# Fitting a helical minibinder to a Legionellaceae endonuclease

How does a small protein grip a surface where greasy and aromatic side chains lie among amides and charges? Covering the nonpolar groups pays, but any polar group that loses its water needs a new partner. That is the problem posed by a largely helical site on our target, a secreted endonuclease from Legionellaceae.

Here is the target sequence: MNKCWVALLITLGLASCSAKNEYYYQTHPDELQQALKACPERQPQGLSCEHMEALATRMNELAYKLQMSPQGFGQKIIALQEAIAKEQSQLNTERNNENLEASLMKKKQDLADHLAVVRWFESPKS

And here is the starting binder, 66 residues long: SNSDEERQAKIESFREELEELKEILAELEEELEEAGGDDPGILFEILLVKMRMILLEPLIQSLENK

Predicted structure:
Amino acid sequence: MNKCWVALLITLGLASCSAKNEYYYQTHPDELQQALKACPERQPQGLSCEHMEALATRMNELAYKLQMSPQGFGQKIIALQEAIAKEQSQLNTERNNENLEASLMKKKQDLADHLAVVRWFESPKS
Amino acid sequence: SNSDEERQAKIESFREELEELKEILAELEEELEEAGGDDPGILFEILLVKMRMILLEPLIQSLENK
């Protein structure tokens, strides 16, 4: 029956309640900042300090691009959305195409990074 | 070693970027005051610069502590 599901949910909620992934840090910039300040002495939960440094580097570069051209940044988001939809449709007919899967995963990550930068400005921290 | 040189070059580049952002922030804050303190375009630019500084400062510290 569903006893295994209950145990799985309890494990996720209690034993791994702070199993934070890249998406979590992208959408909680104050926690990204605090985790990075603790590196290398204290590793963040879920990601290595090296990964956190790379993430902060990428987010700073995207914030710079937004600073230089808000219109170009928005156009890039639209282009990513369109390319993802096209590649997803292709993958439905070309199952097990590893190059296409890798390309799609990269574009989804790029889109998530761009949207995370936008989301930071929806809740100003002053 | 070469990796130490690359890390130090990264730190120096980020420090230069951070110093430029401090100058830009000071200029934007003066522009905001001249505009009466409530210009949405200037406020957006200020927030953007502050967010970049929030990322750069701990990034530099993390690289220095390696």

The structures and binding changes we discuss reflect a model's prediction for each variant, so both are computed rather than measured. Each step makes one mutation in the best binder so far, which we call the parent.

## Step 1: L56->N

For L56->N, the predicted effect on binding is strongly unfavorable. In the parent, this leucine on the binder's second helix rests against the target's N60. With asparagine, the binder cannot be placed reliably. The two side chains are similar in size, so the added polarity is the likely trouble. We keep leucine.

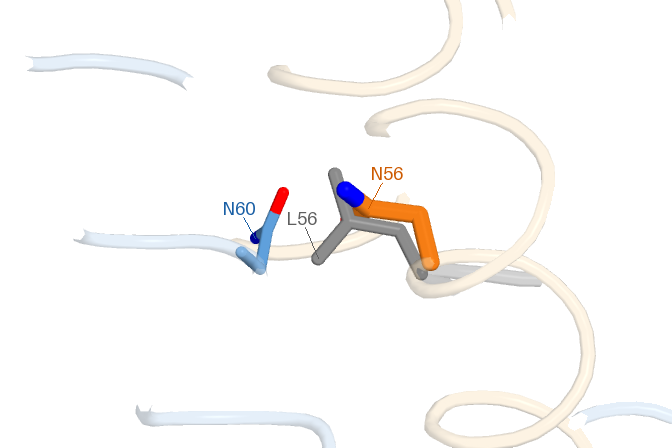
L56->N beside target N60, with the old side chain in gray, the new one in orange and the target in blue. Here and below, any dashes link polar atoms that lie close in one sampled model; a bond that most other predictions lack is treated as absent in the text.

## Step 2: L59->K

All told, the L59->K variant is predicted to bind much more weakly. The leucine, also on helix 2, lies against target E53 and T57. Lysine finds no lasting partner, even with that glutamate available. The binder shifts, making some new contacts but losing others, including the hydrogen bond from its E17 to target N60. The parent stands.

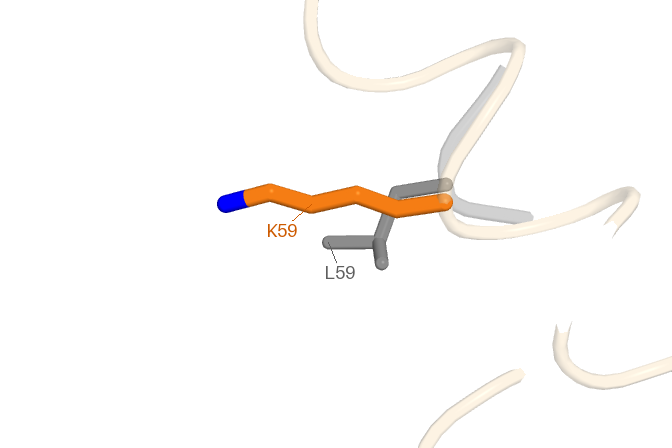
L59->K, with the parent laid onto the variant's pose and no target residue near enough to draw.

## Step 3: R52->M

Taken on its own, R52->M appears to disfavor binding severely in the prediction. From helix 2, arginine hydrogen-bonds to target N60 and Q67 while leaning on A63 and Y64. Methionine is long too, but it cannot donate those bonds, which may be why no convincing complex emerges. Arginine stays.

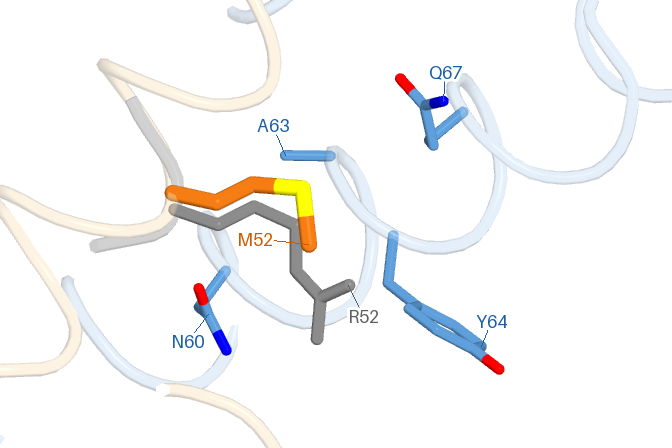
R52->M with target N60, A63, Y64 and Q67.

## Step 4: K66->I

Modelling K66->I against the target places it far below the parent. The binder's last residue, just past helix 2, forms a salt bridge with target E53. Isoleucine makes no sustained contact and has nothing to offer a carboxylate, a plausible reason for the drop. We retain lysine.

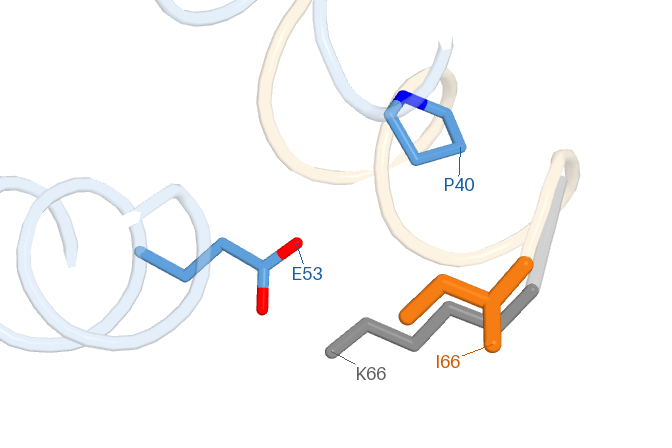
K66->I with target P40 and E53.

## Step 5: E17->Q

Introducing E17->Q is expected to raise binding, and this variant becomes the parent. Both side chains reach from helix 1 to hydrogen-bond with target N60, and elsewhere binder L59 loses touch with target T57. Glutamine removes a charge while preserving shape, but the contacts do not explain the gain.

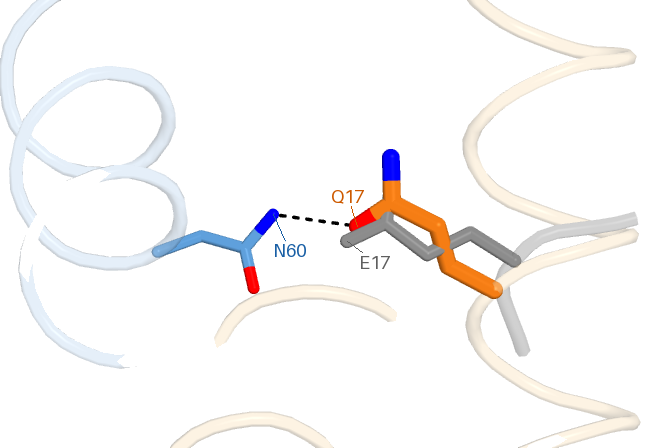
E17->Q beside target N60.

## Step 6: E45->M

With E45->M, predicted binding improves, so we carry it forward. The glutamate on helix 2 has no regular partner on the target, whereas methionine settles against target Q67. Its flexible, uncharged chain probably extends the packed surface next to binder L48, which meets the same glutamine.

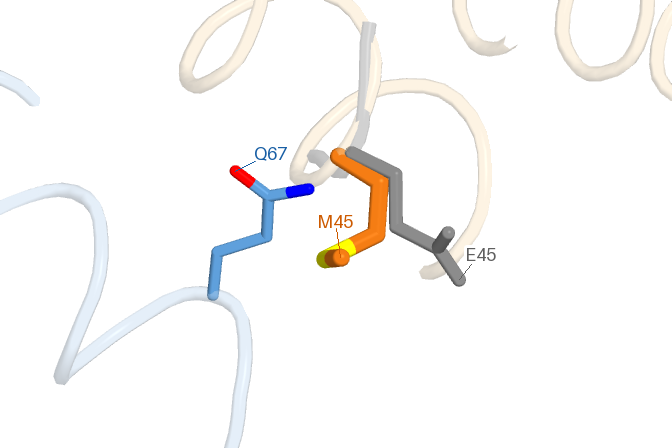
E45->M beside target Q67.

## Step 7: L48->H

The computed verdict on L48->H is highly unfavorable. This helix 2 leucine nestles among target A63, L66, Q67 and F121, a mostly hydrophobic patch. With histidine there is no trustworthy pose to inspect, but a flat, polar ring presumably fits such neighbors poorly. Leucine remains.

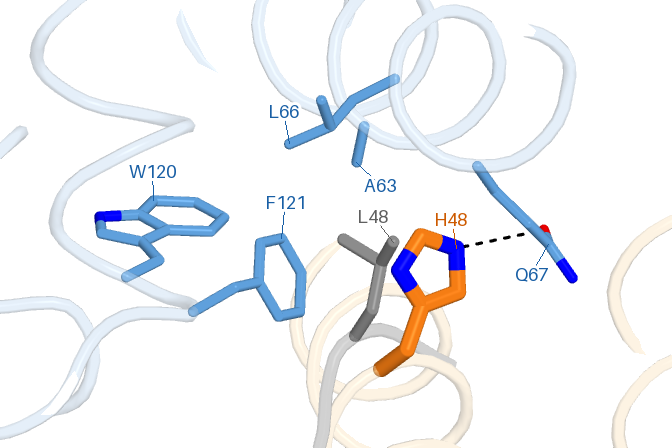
L48->H among target A63, L66, Q67, W120 and F121.

## Step 8: L48->R

Overall, the L48->R variant is expected to bind far more weakly, and we set it aside. Leucine's contacts with that same patch again give way to an uncertain placement. Arginine is long and charged, and stripping its water to bury it beside target L66 and F121 would likely be costly.

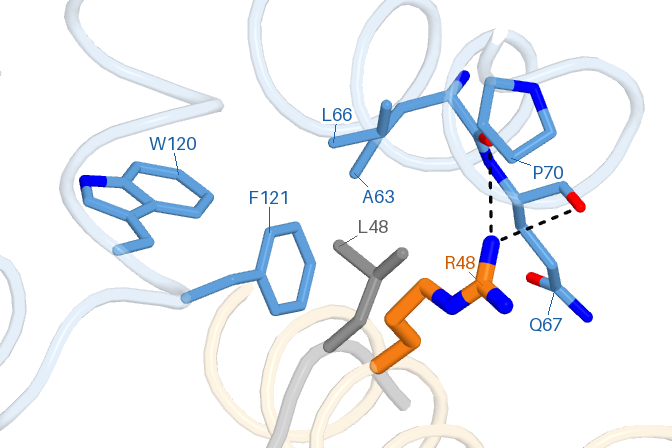
L48->R among target A63, L66, Q67, P70, W120 and F121.

## Step 9: L21->I

By itself, L21->I appears neutral for modelled binding. The leucine on helix 1 only grazes target Q67, and isoleucine has no persistent contact. Exchanging two hydrophobic isomers at the edge of the interface seems to matter little, and the parent is unchanged.

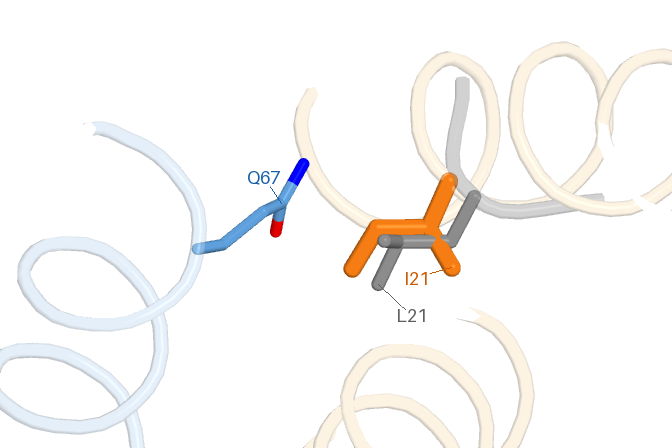
L21->I with target Q67.

## Step 10: P58->G

The prediction places P58->G above the parent, and we adopt it. Proline, within helix 2, presses on target Q33 and L36, while glycine merely brushes these and K37. The new contacts come from its neighbors: binder L55 reaches target P29, binder E57 hydrogen-bonds to target Q33, and binder Q61 meets target K37.

Glycine is usually a poor helix former, but it restores the backbone NH that proline lacks. Removing the ring may also let this stretch of helix sit closer to the target.

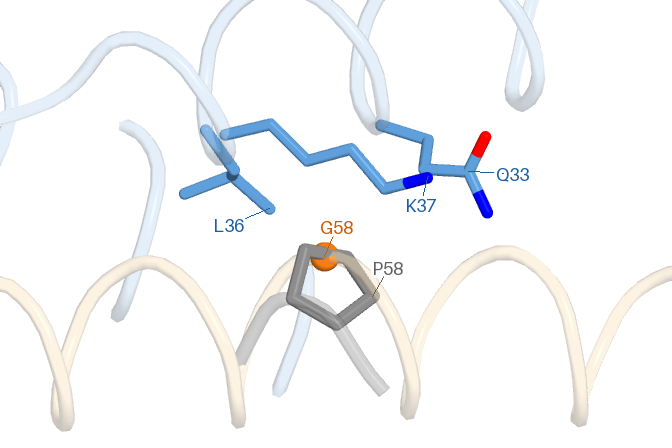
P58->G with target Q33, L36 and K37.

## Step 11: F14->E

Introducing F14->E is predicted to leave binding intact. The phenylalanine on helix 1 scarcely reaches target T57, and glutamate forms no stable contact. The chemical change is drastic, but there is apparently little interface here to lose. With no gain either, we keep phenylalanine.

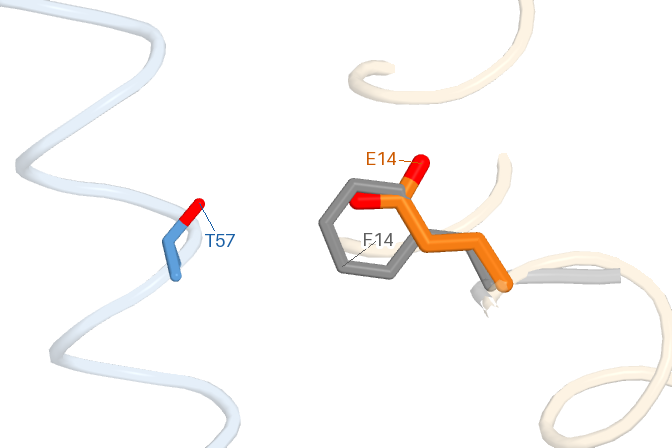
F14->E with target T57.

## Step 12: L21->F

With L21->F, computed binding weakens, so leucine stays. Either residue only skims target Q67, and the losses lie elsewhere. Binder Q17 gives up its hydrogen bond to target N60, while binder L48 and L55 part from target W120 and P29, respectively. Since isoleucine is tolerated, the ring's extra bulk may be nudging the helices out of position.

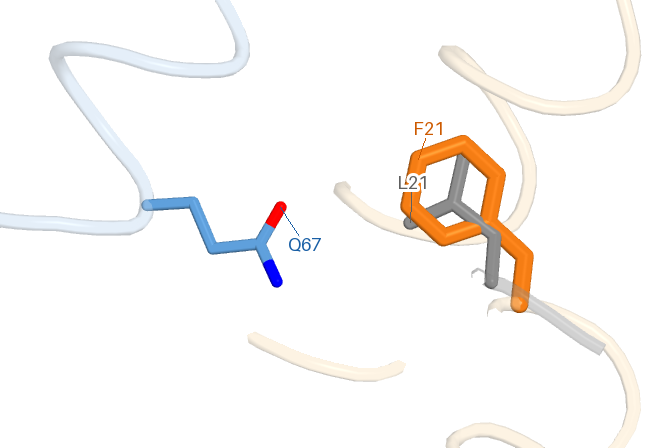
L21->F with target Q67.

## Step 13: K66->R

For K66->R, the prediction is no appreciable effect. Arginine forms a salt bridge with target E53, just as lysine does, and either positive group seems to serve at the end of the chain. We stay with the parent.

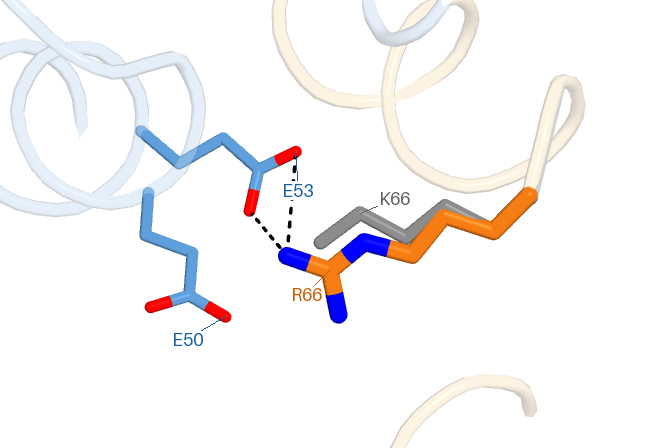
K66->R with target E50 and E53.

## Step 14: L55->E

All told, the L55->E variant binds far more weakly in the model, and we drop it. This helix 2 leucine sits at the heart of the interface, touching target P29, L32, M59, N60 and W120. Glutamate yields no dependable pose, probably because it would bury a carboxylate in a largely nonpolar hollow with no positive partner.

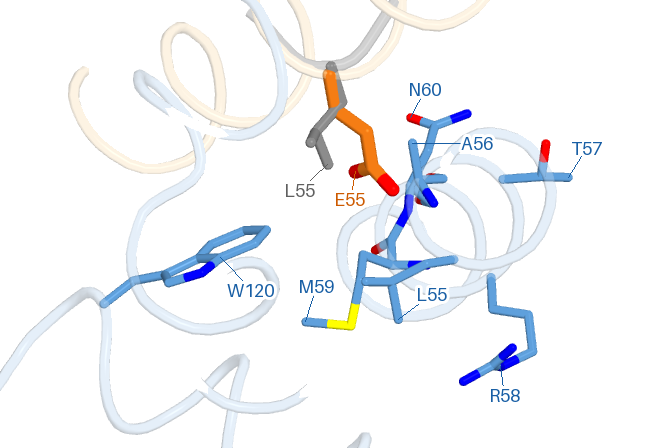
Binder L55->E, with the variant laid onto the parent's pose, near target residues including M59, N60 and W120.

## Step 15: L48->V

Taken alone, L48->V appears to leave predicted binding about the same. Valine keeps leucine's contacts with target L66, Q67 and F121 but misses A63 and W120. Meanwhile, binder F44 gains target P70, and binder L55 loses target P29. Set beside histidine and arginine, this suggests that nonpolar character matters more here than exact size. Leucine is retained.

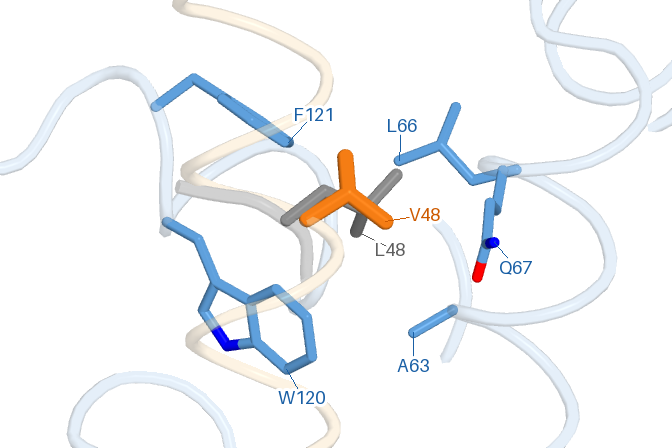
L48->V among target A63, L66, Q67, W120 and F121.

## Step 16: K66->Q

Modelling puts K66->Q level with the parent, which we keep. Glutamine replaces the salt bridge to target E53 with a hydrogen bond and also rests against target P40. So a positive charge looks optional. What lysine, arginine and glutamine share, and isoleucine lacks, is a side chain that can donate a hydrogen bond.

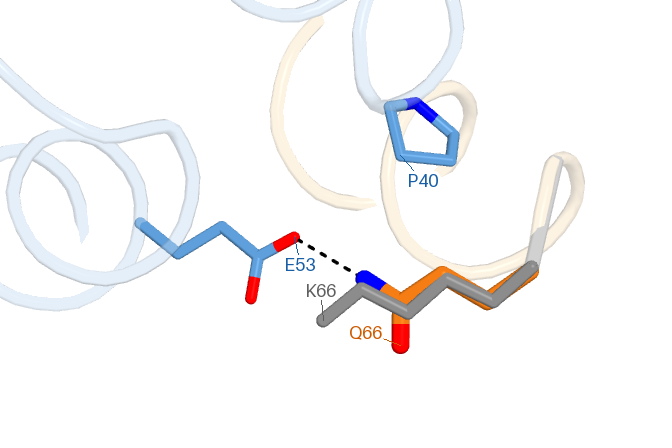
K66->Q with target P40 and E53.

## Step 17: Q61->D

Introducing Q61->D is expected to leave binding much as it is. Both residues, late in helix 2, lie against target K37, and aspartate forms no salt bridge despite the opposite charge. Binder N65 loses its hydrogen bonds to the backbone of target K37 and C39, at no evident net cost. Glutamine stays.

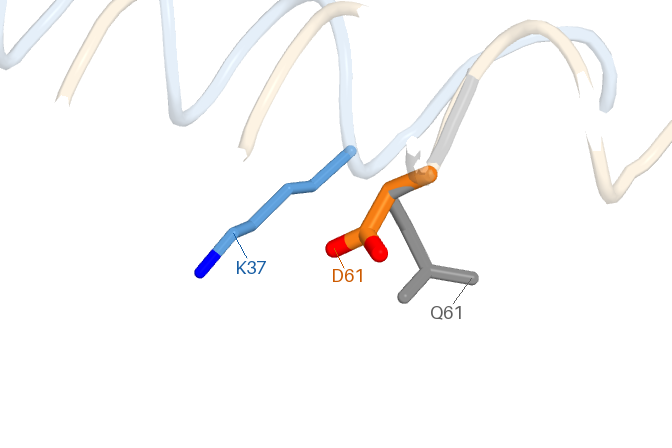
Q61->D beside target K37.

## Step 18: Q17->E

With Q17->E, predicted binding holds steady, and the parent keeps glutamine. The hydrogen bond to target N60 persists either way. Notice that this reverses step 5 without giving back its gain. The advantage of glutamine may depend on the rest of the binder, which now carries M45 and G58, though the contacts do not show why.

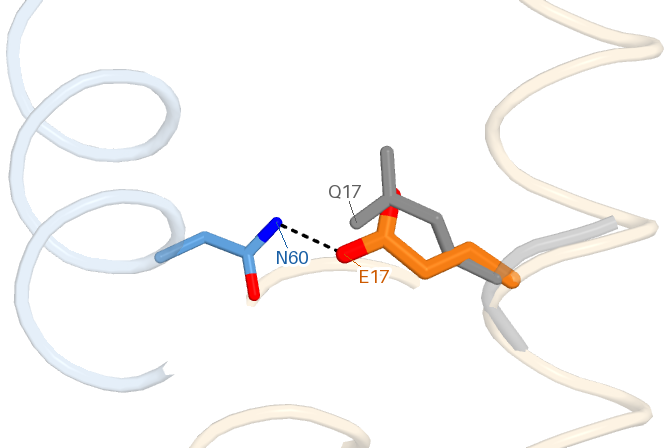
Q17->E beside target N60.

## What this target wants from a binder

The best design is E17->Q + E45->M + P58->G. It is predicted to bind far better than the start, and its interface is modelled with confidence.

Here is its sequence: SNSDEERQAKIESFREQLEELKEILAELEEELEEAGGDDPGILFMILLVKMRMILLEGLIQSLENK

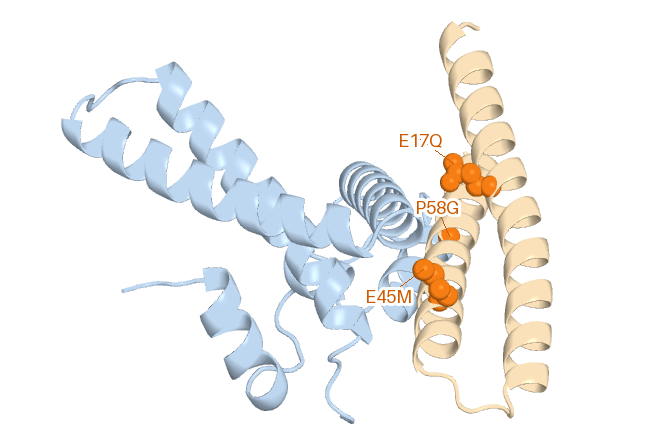
The whole final complex, with the target in pale blue, the binder in pale orange and the side chains that differ from the start as orange spheres.

The predictions favor a hydrophobic face along the binder's second helix. Binder L48 and L55 anchor it around target W120 and F121, with valine an acceptable substitute at 48, and leucine is preferred to the polar replacements tried at 56 and 59. Methionine at 45 extends this face toward target Q67. Binder F44, L47, M51 and I54 also pack against the target, although no step tests them.

Alongside that face, the predictions favor specific polar partners: arginine at binder position 52 for target N60 and Q67, and a hydrogen-bond donor at binder position 66 for target E53. At binder position 17, glutamine or glutamate can reach target N60. Glycine is preferred to proline at binder position 58, apparently because it lets its neighbors engage, while positions 14 and 61 each tolerate an acidic residue.

As for what to avoid in the binder, the predictions argue against polar or charged side chains at 48, 55, 56 and 59, nonpolar ones at 52 and 66, and a bulky aromatic ring at 21.